# Nanobody variants against a bacterial HxlR-type helix-turn-helix protein

The target is a bacterial HTH hxlR-type domain-containing protein: MRRYANSTSFKRSNCAVACTLDLIGDKWTLLIIRDMFFGKTRYKEFQDSEEGIPTNILTNRLRKLESAGLVAKSPYQKNPVRYEYRLTEAGRSLGPILKSIINWAGEYIPGVRRPKASQTRTTG

The starting binder is a nanobody (VHH): QLQLVESGGGLVQAGGSLRLSCTASGFGFQMGWFRQGPGKEREFVASIEELYDRTYYADSVKGRFTISRDNAKNTLYLQMNSLKSEDTAVYYCAAGEVYRPGREEYYEYWGKGTRVTVSS

This is the structural model for those sequences.
């Protein structure tokens, strides 16, 4: 089997889990994506998140997400130029992954925020 | 392309209850119900988001209406209790890609609506 190095270049392997982790597997990237799903679009909004992402990391991760086609950057102001960041269709396709993380963590990690339960039944 | 089809509308007496359904080909990150009464602009009723099932309700329906969904059936519900004549409207199911409850412009997909008439 020949490798097409110019068309595919894998950091570690072609394993889907490994490729996904290479892209979004740090402690910050999925939190930025979460915030975009909740309508945050501006740098300061991401910076103000509860988890307190450092500025240099936020800048780097937004650039990486844009380069990977998961996030689109566009200007909303010109003087000075300011950008907003929005999920692309590919970025939005990560929604089920986030939901699976929340559901698994709610089941197996004590004290985490859980999806809203029925009003007649509340378990924490 | 999401397709949304509402059902369950009809005529009901004031004080009564009715449950609307919205069968969807898939869900957006937010799902919601809007309504348009006679001679009125379309208004927000309720929303639910994908990750935590957080809900948001218009003040006029809080405590009386409940939004819910069944992911296995791709069906969104609106349980309407203690109905009043001012709840008479065409009810629309809507879906959006990002959670901004109450903001009609953040719902990209819409059903054709189902009519609810509350008689006194």
């Amino acid at each position: 089997m020949r490798r097409y190095a110019n068309s595919t270049s894998f950091k570690r392997s072609n394993c889907a889990v490994a490729c996904t982790l290479d892209l979004i597997g740090d402690k910050w990237t999925l939190l930025i994506i979460r915030d975009m799903f909740f309508g945050k679009t501006r740098y300061k909004e991401f910076q103000d998140s509860e988890e307190g992402i450092p500025t240099n990391i936020l800048t780097n991760r937004l650039r990486k997400l844009e380069s990977a086609g998961l996030v689109a950057k566009s200007p909303y102001q010109k003087n000075p130029v300011r950008y907003e960041y929005r999920l692309t269709e590919a970025g939005r396709s990560l929604g089920p992954i986030l939901k699976s993380i929340i559901n698994w963590a709610g089941e197996y990690i004590p004290g985490v925020r859980r999806p809203k339960a029925s009003q007649t039944r509340t378990t924490g | 392309q999401l397709q949304l089809v509402e059902s369950g509308g009809g005529l009901v007496q004031a004080g009564g209850s009715l449950r609307l359904s919205c069968t969807a080909s898939g869900f957006g990150f937010q799902m919601g119900w809007f309504r348009q009464g006679p001679g009125k602009e379309r208004e927000f009723v309720a929303s639910i988001e994908e990750l935590y099932d957080r809900t948001y309700y218009a003040d006029s329906v809080k405590g009386r209406f409940t939004i819910s969904r069944d992911n296995a059936k791709n069906t969104l519900y609106l349980q309407m209790n203690s109905l009043k004549s001012e709840d008479t409207a065409v009810y629309y199911c809507a879906a959006g890609e990002v959670y901004r409850p109450g903001r009609e412009e953040y719902y990209e997909y819409w059903g054709k609506g189902t009519r609810v008439t509350v008689s006194s």

The target site centers on a hydrophobic helical surface formed by F37, F38, G95, P96, L98 and I102. Basic residues border it, including R92, K99 and those in the loop from R113 to A117.

Both chains are numbered sequentially, without an antibody scheme. All structures and binding effects here are predictions, not laboratory measurements. Each trial mutates the parent, meaning the best design so far, and is compared with it.

## Trial 1: Y52->T and R100->L

With Y52->T and R100->L, the design ranks lower. In the parent, Y52 lies against target I102 and R113 and shares a backbone hydrogen bond with K116, while binder R100 hydrogen-bonds to the backbone of target G39. Shorter side chains may give up useful contact, but the variant cannot be placed reliably enough to tell.

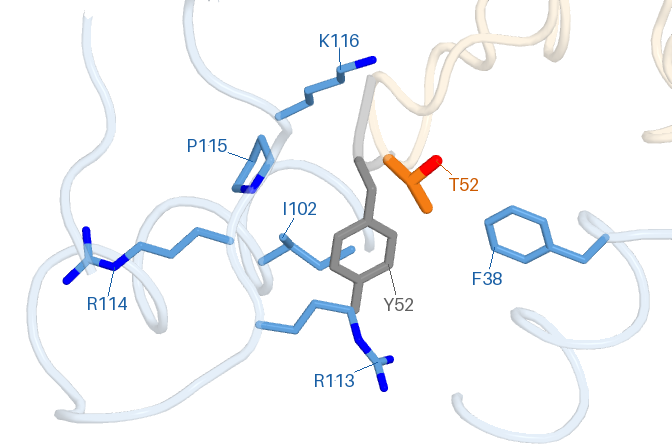
Y52->T overlaid on the parent's pose near target I102, R113 and K116, with the old side chain gray, the new orange and target residues blue. These views use one predicted model apiece and draw its polar contacts as dashes; the text follows the consensus of the predictions, so the two can differ.

## Trial 2: F29->M and Y52->I

Computed binding goes down with F29->M and Y52->I. The parent's F29 rests on target F37 and F38, and its Y52 on I102 and R113. Losing these aromatic rings is a plausible cost, though the new pose is uncertain.

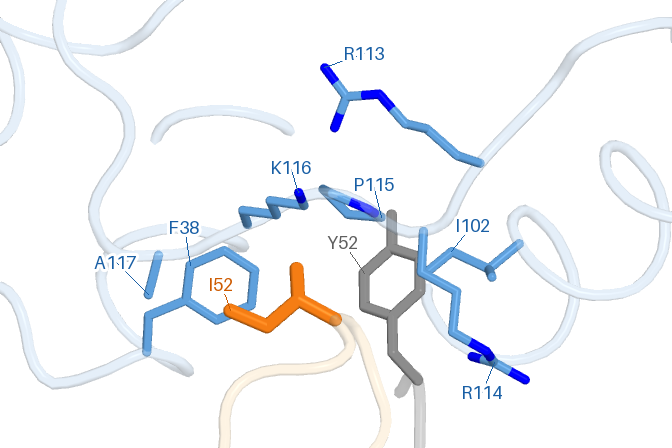
Y52->I beside target I102, R113 and K116.

## Trial 3: E50->D and R54->K

E50->D and R54->K leave the ranking essentially unchanged, so the parent stays. In a shifted pose, D50 keeps the salt bridge to target K99 but loses the backbone hydrogen bond. Binder R54 sits near the like charge of target R113, whereas K54 has no stable partner. A small loss and a small relief may cancel.

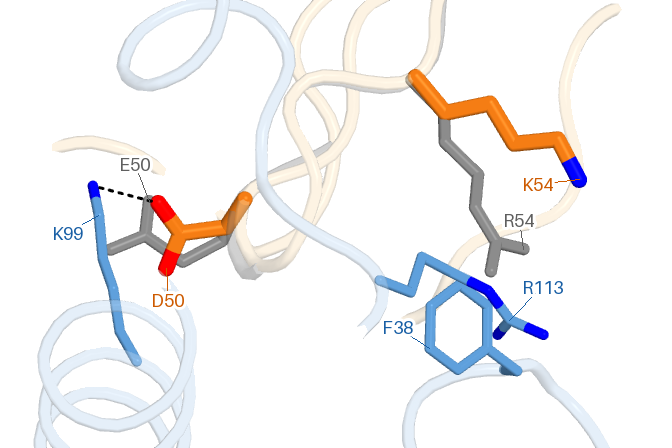
E50->D and R54->K with target F38, K99 and R113.

## Trial 4: E50->Y and E97->S

E50->Y and E97->S are predicted to boost binding greatly, and both are carried forward. Salt bridges to target K99 and R92 disappear. Y50 keeps the backbone hydrogen bond to K99 and spreads across target F37, G95 and K99, while S97 only grazes target R86 and R92.

The pose shifts: binder F29 moves from target F37 and F38 to R92, and binder Y99 loses its backbone bond to F37. Burying a ring may be worth more here than exposed charge pairs, although neither mutation is tested alone.

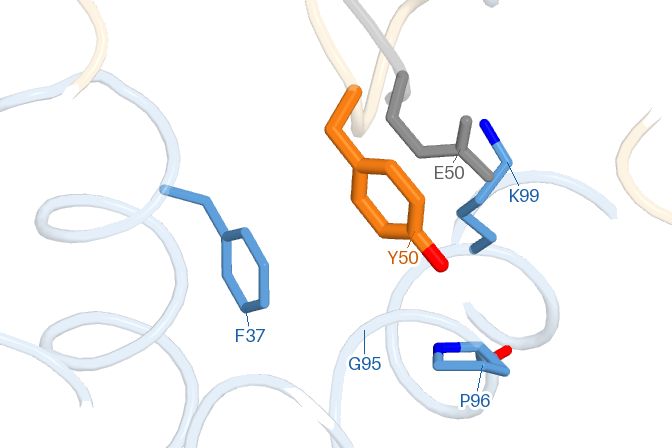
E50->Y among target F37, G95, P96 and K99.

## Trial 5: G28->N and Y50->G

The calculation strongly disfavors G28->N with Y50->G. Binder G28 brushes target F37 and R92, but N28 makes no lasting contact. G50 retains the backbone bond to target K99 but has no side chain to cover F37, G95 and K99, which is probably the larger loss.

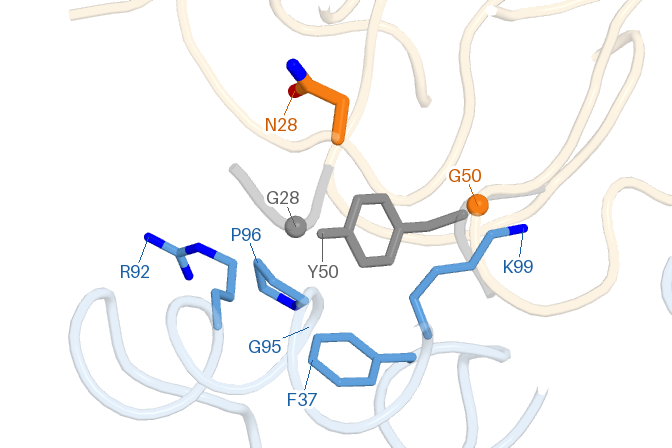
Y50->G and G28->N near target F37, R92, G95 and K99.

## Trial 6: R54->D and Y99->W

The variant with R54->D and Y99->W is superior by the score and becomes the parent. Where R54 only skims target K116, D54 forms a salt bridge with target R113, as suits an acid facing a basic loop. Binder W99 leans on target F38 as tyrosine does, and the backbone bond to F37 returns. The pose also shifts binder F29 back onto target F37 and F38. Either mutation, or both, could supply the gain.

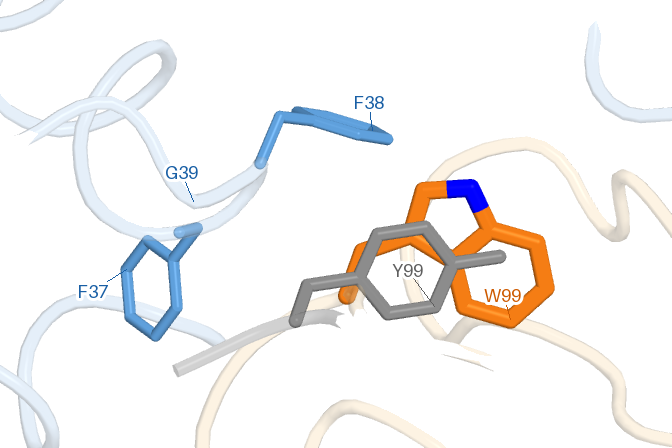
Y99->W beside target F37, F38 and G39.

## Trial 7: F29->N and W99->Y

Computed binding goes down sharply with F29->N and W99->Y. The small, polar N29 touches target F37 but no longer F38. Binder Y99 stays on F38 but lacks the backbone bond to F37, and binder L51 loses its hold on target K99. The fit around the target's phenylalanines appears to suffer.

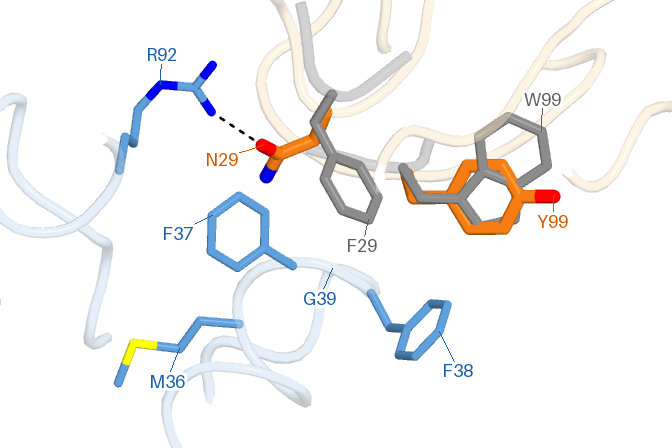
F29->N and W99->Y around target F37 and F38.

## Trial 8: F29->I and D53->L

F29->I with D53->L ranks far lower. I29 keeps target F37 but trades F38 for R92, suggesting that a branched aliphatic group is a poor substitute for a flat ring. Binder D53 hydrogen-bonds to the backbone of target A117, whereas L53 simply rests against K116, which may add to the cost.

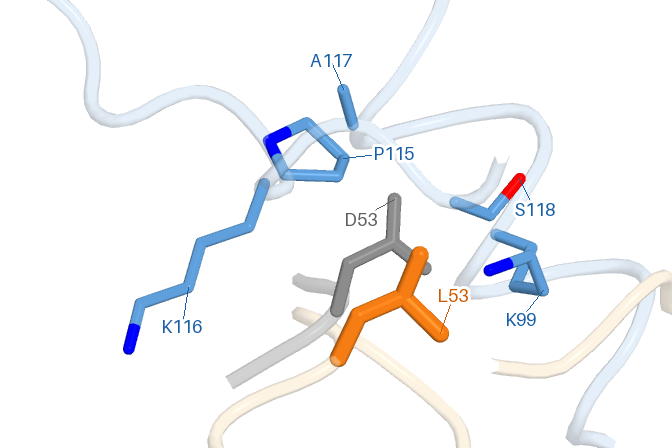
D53->L near target K116 and A117.

## Trial 9: F29->L and D54->T

F29->L and D54->T are predicted to diminish binding greatly. The pose moves, and leucine, like isoleucine, contacts target F37 and R92 while missing F38. T54 replaces the salt bridge to target R113 with a hydrogen bond, so both shape and charge may contribute.

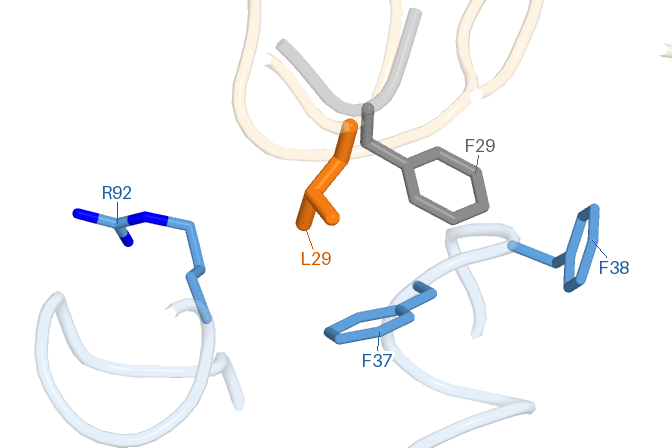
F29->L with target F37, F38 and R92.

## Trial 10: F29->Y and L51->I

Combining F29->Y and L51->I gives a design far inferior by the score. The parent's F29 meets target F37 and F38, and its L51 nestles among F38, L98, K99 and I102. An added hydroxyl or a branch nearer the backbone might fit badly, but there is no dependable pose to check.

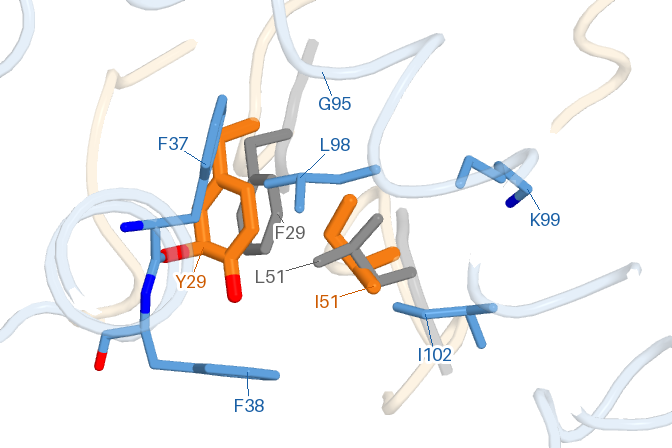
L51->I and F29->Y with target F37, F38, L98 and I102.

## Trial 11: Y50->T and L51->M

Y50->T and L51->M are heavily disfavored by the calculation. In the parent, these neighbors cover the target helix from G95 to I102, and both make backbone hydrogen bonds to K99. Threonine offers less surface and methionine is more flexible, but with the variant's placement unresolved, these explanations are tentative.

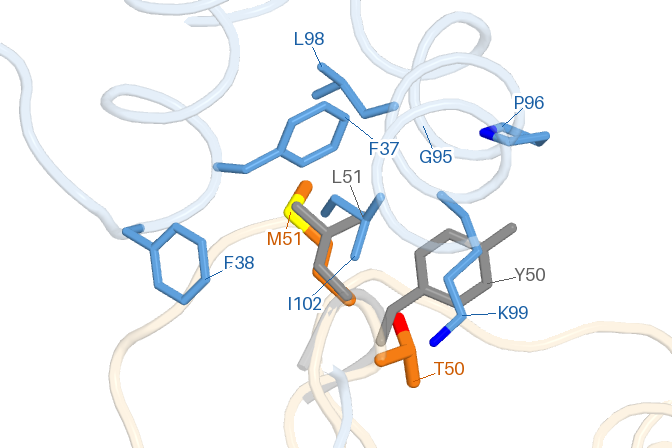
L51->M and Y50->T overlaid on the parent's pose near target P96, L98, K99 and I102.

## Trial 12: L51->F and S97->P

Computed binding goes up with L51->F and S97->P, and both pass into the parent. F51 keeps leucine's contacts with target F38, L98, K99 and I102 and also reaches F37 and G95, apparently filling the hydrophobic patch more fully. Binder F27 gains target F37 and G95 too, as Y50 leaves G95. P97 contacts target R92 as serine does and may stiffen its own loop, so the credit cannot be divided.

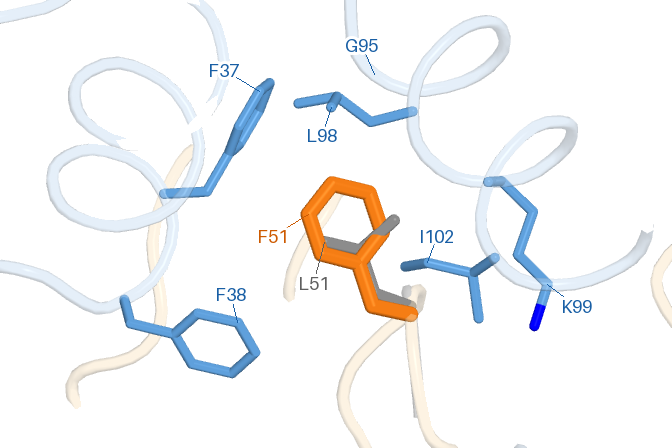
L51->F among target F37, F38, G95, L98, K99 and I102.

## Trial 13: F51->L and W99->F

With F51->L and W99->F, the design ranks much lower. Binder positions 51 and 27 both lose target F37 and G95. Binder F99 preserves tryptophan's backbone bond to F37 and its contact with F38. The visible losses point to position 51, although the smaller ring at 99 may also matter.

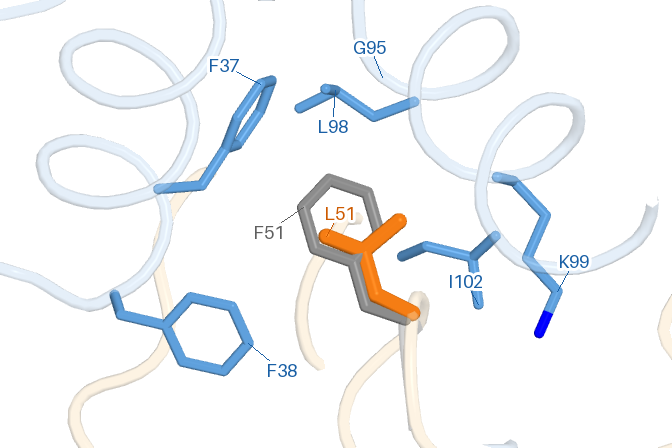
F51->L among target F37, F38, G95, L98, K99 and I102.

## Trial 14: F29->Y and Y50->L

F29->Y and Y50->L are predicted to diminish binding substantially. Y29 still meets target F37 and F38, so its contacts reveal no penalty. L50 keeps the backbone bond to target K99 but loses tyrosine's packing against P96 and K99, and binder F27 leaves target F37 and G95. Hydrophobicity alone seems insufficient at position 50.

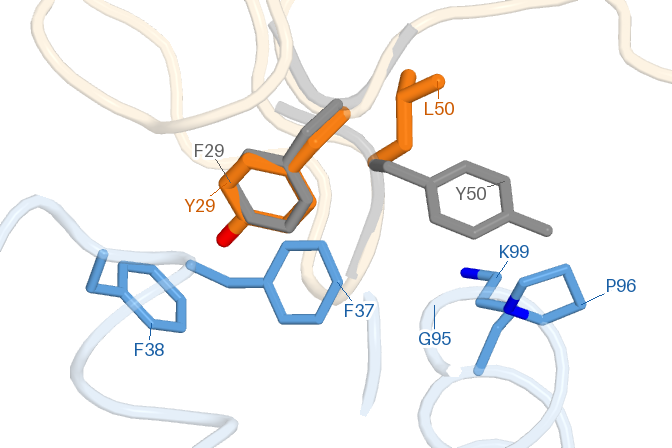
F29->Y and Y50->L with target F37, F38, P96 and K99.

## Trial 15: P97->D and V98->L

The pair P97->D and V98->L is far inferior by the score. The parent's P97 sits against target R92, and its V98 against target F37. Aspartate could in principle pair with R92, but no reliable pose emerges. A looser loop or crowding by leucine might be responsible.

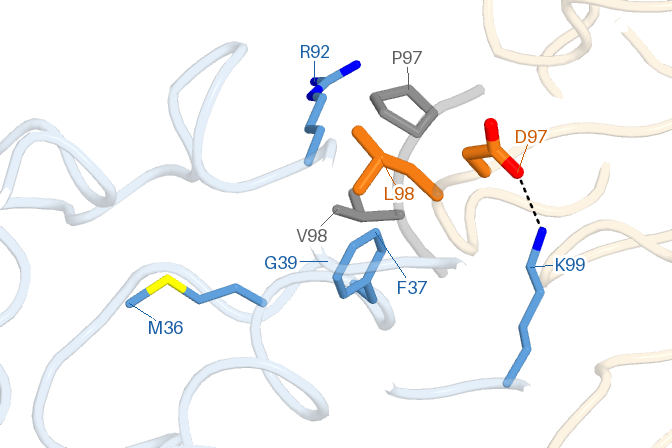
V98->L and P97->D near target F37 and R92.

## Trial 16: Y50->G and F51->L

Computed binding goes down steeply with Y50->G and F51->L. The mutations remove the ring lying on target P96 and K99 and shrink the side chain spanning F37, F38, L98 and I102. Lost central packing is the likely cause, though the variant's pose is uncertain.

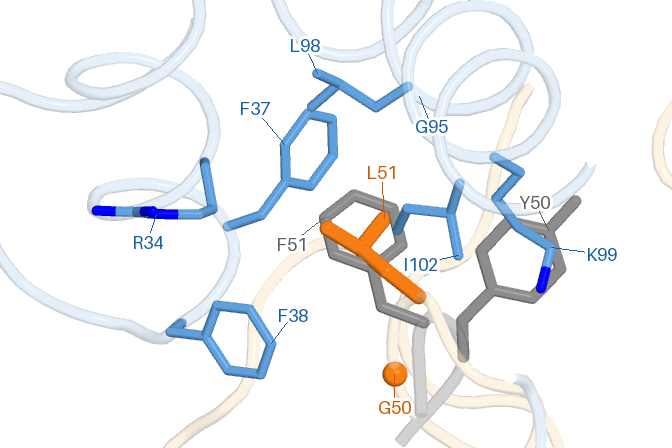
F51->L and Y50->G with target F37, F38, L98, K99 and I102.

## The resulting design and what the target wants

The best design comes from trial 12: QLQLVESGGGLVQAGGSLRLSCTASGFGFQMGWFRQGPGKEREFVASIEYFYDDTYYADSVKGRFTISRDNAKNTLYLQMNSLKSEDTAVYYCAAGPVWRPGREEYYEYWGKGTRVTVSS

It carries E50->Y, L51->F, R54->D, E97->P (by way of serine) and Y99->W. It ranks far higher than the start, and its interface is predicted with confidence.

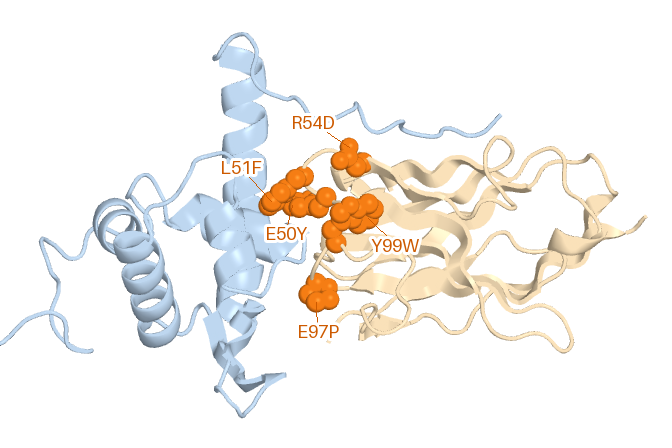
The final complex, with the target pale blue, the binder pale orange and side chains that differ from the start as orange spheres.

Because the mutations come in pairs, preferences at single positions are inferences. The predictions favor an aromatic core on the binder: F51 in the patch between target F37, F38, L98 and I102, Y50 against target P96 and K99, and F29 and W99 on the target's phenylalanine pair. Backbone hydrogen bonds to target F37, K99 and K116 accompany this packing.

At the rim, they favor keeping binder Y52 along the basic loop and R100 at target G39, with an acid at binder 54 facing target R113 and compact, uncharged residues at binder 97 and 98. They disfavor small or aliphatic replacements for the rings at 29, 50, 51 and 52, and both variants with tyrosine at 29 fare poorly. Nor does every basic target residue need an acidic partner: the highest-ranked design meets K99 and R92 with uncharged side chains.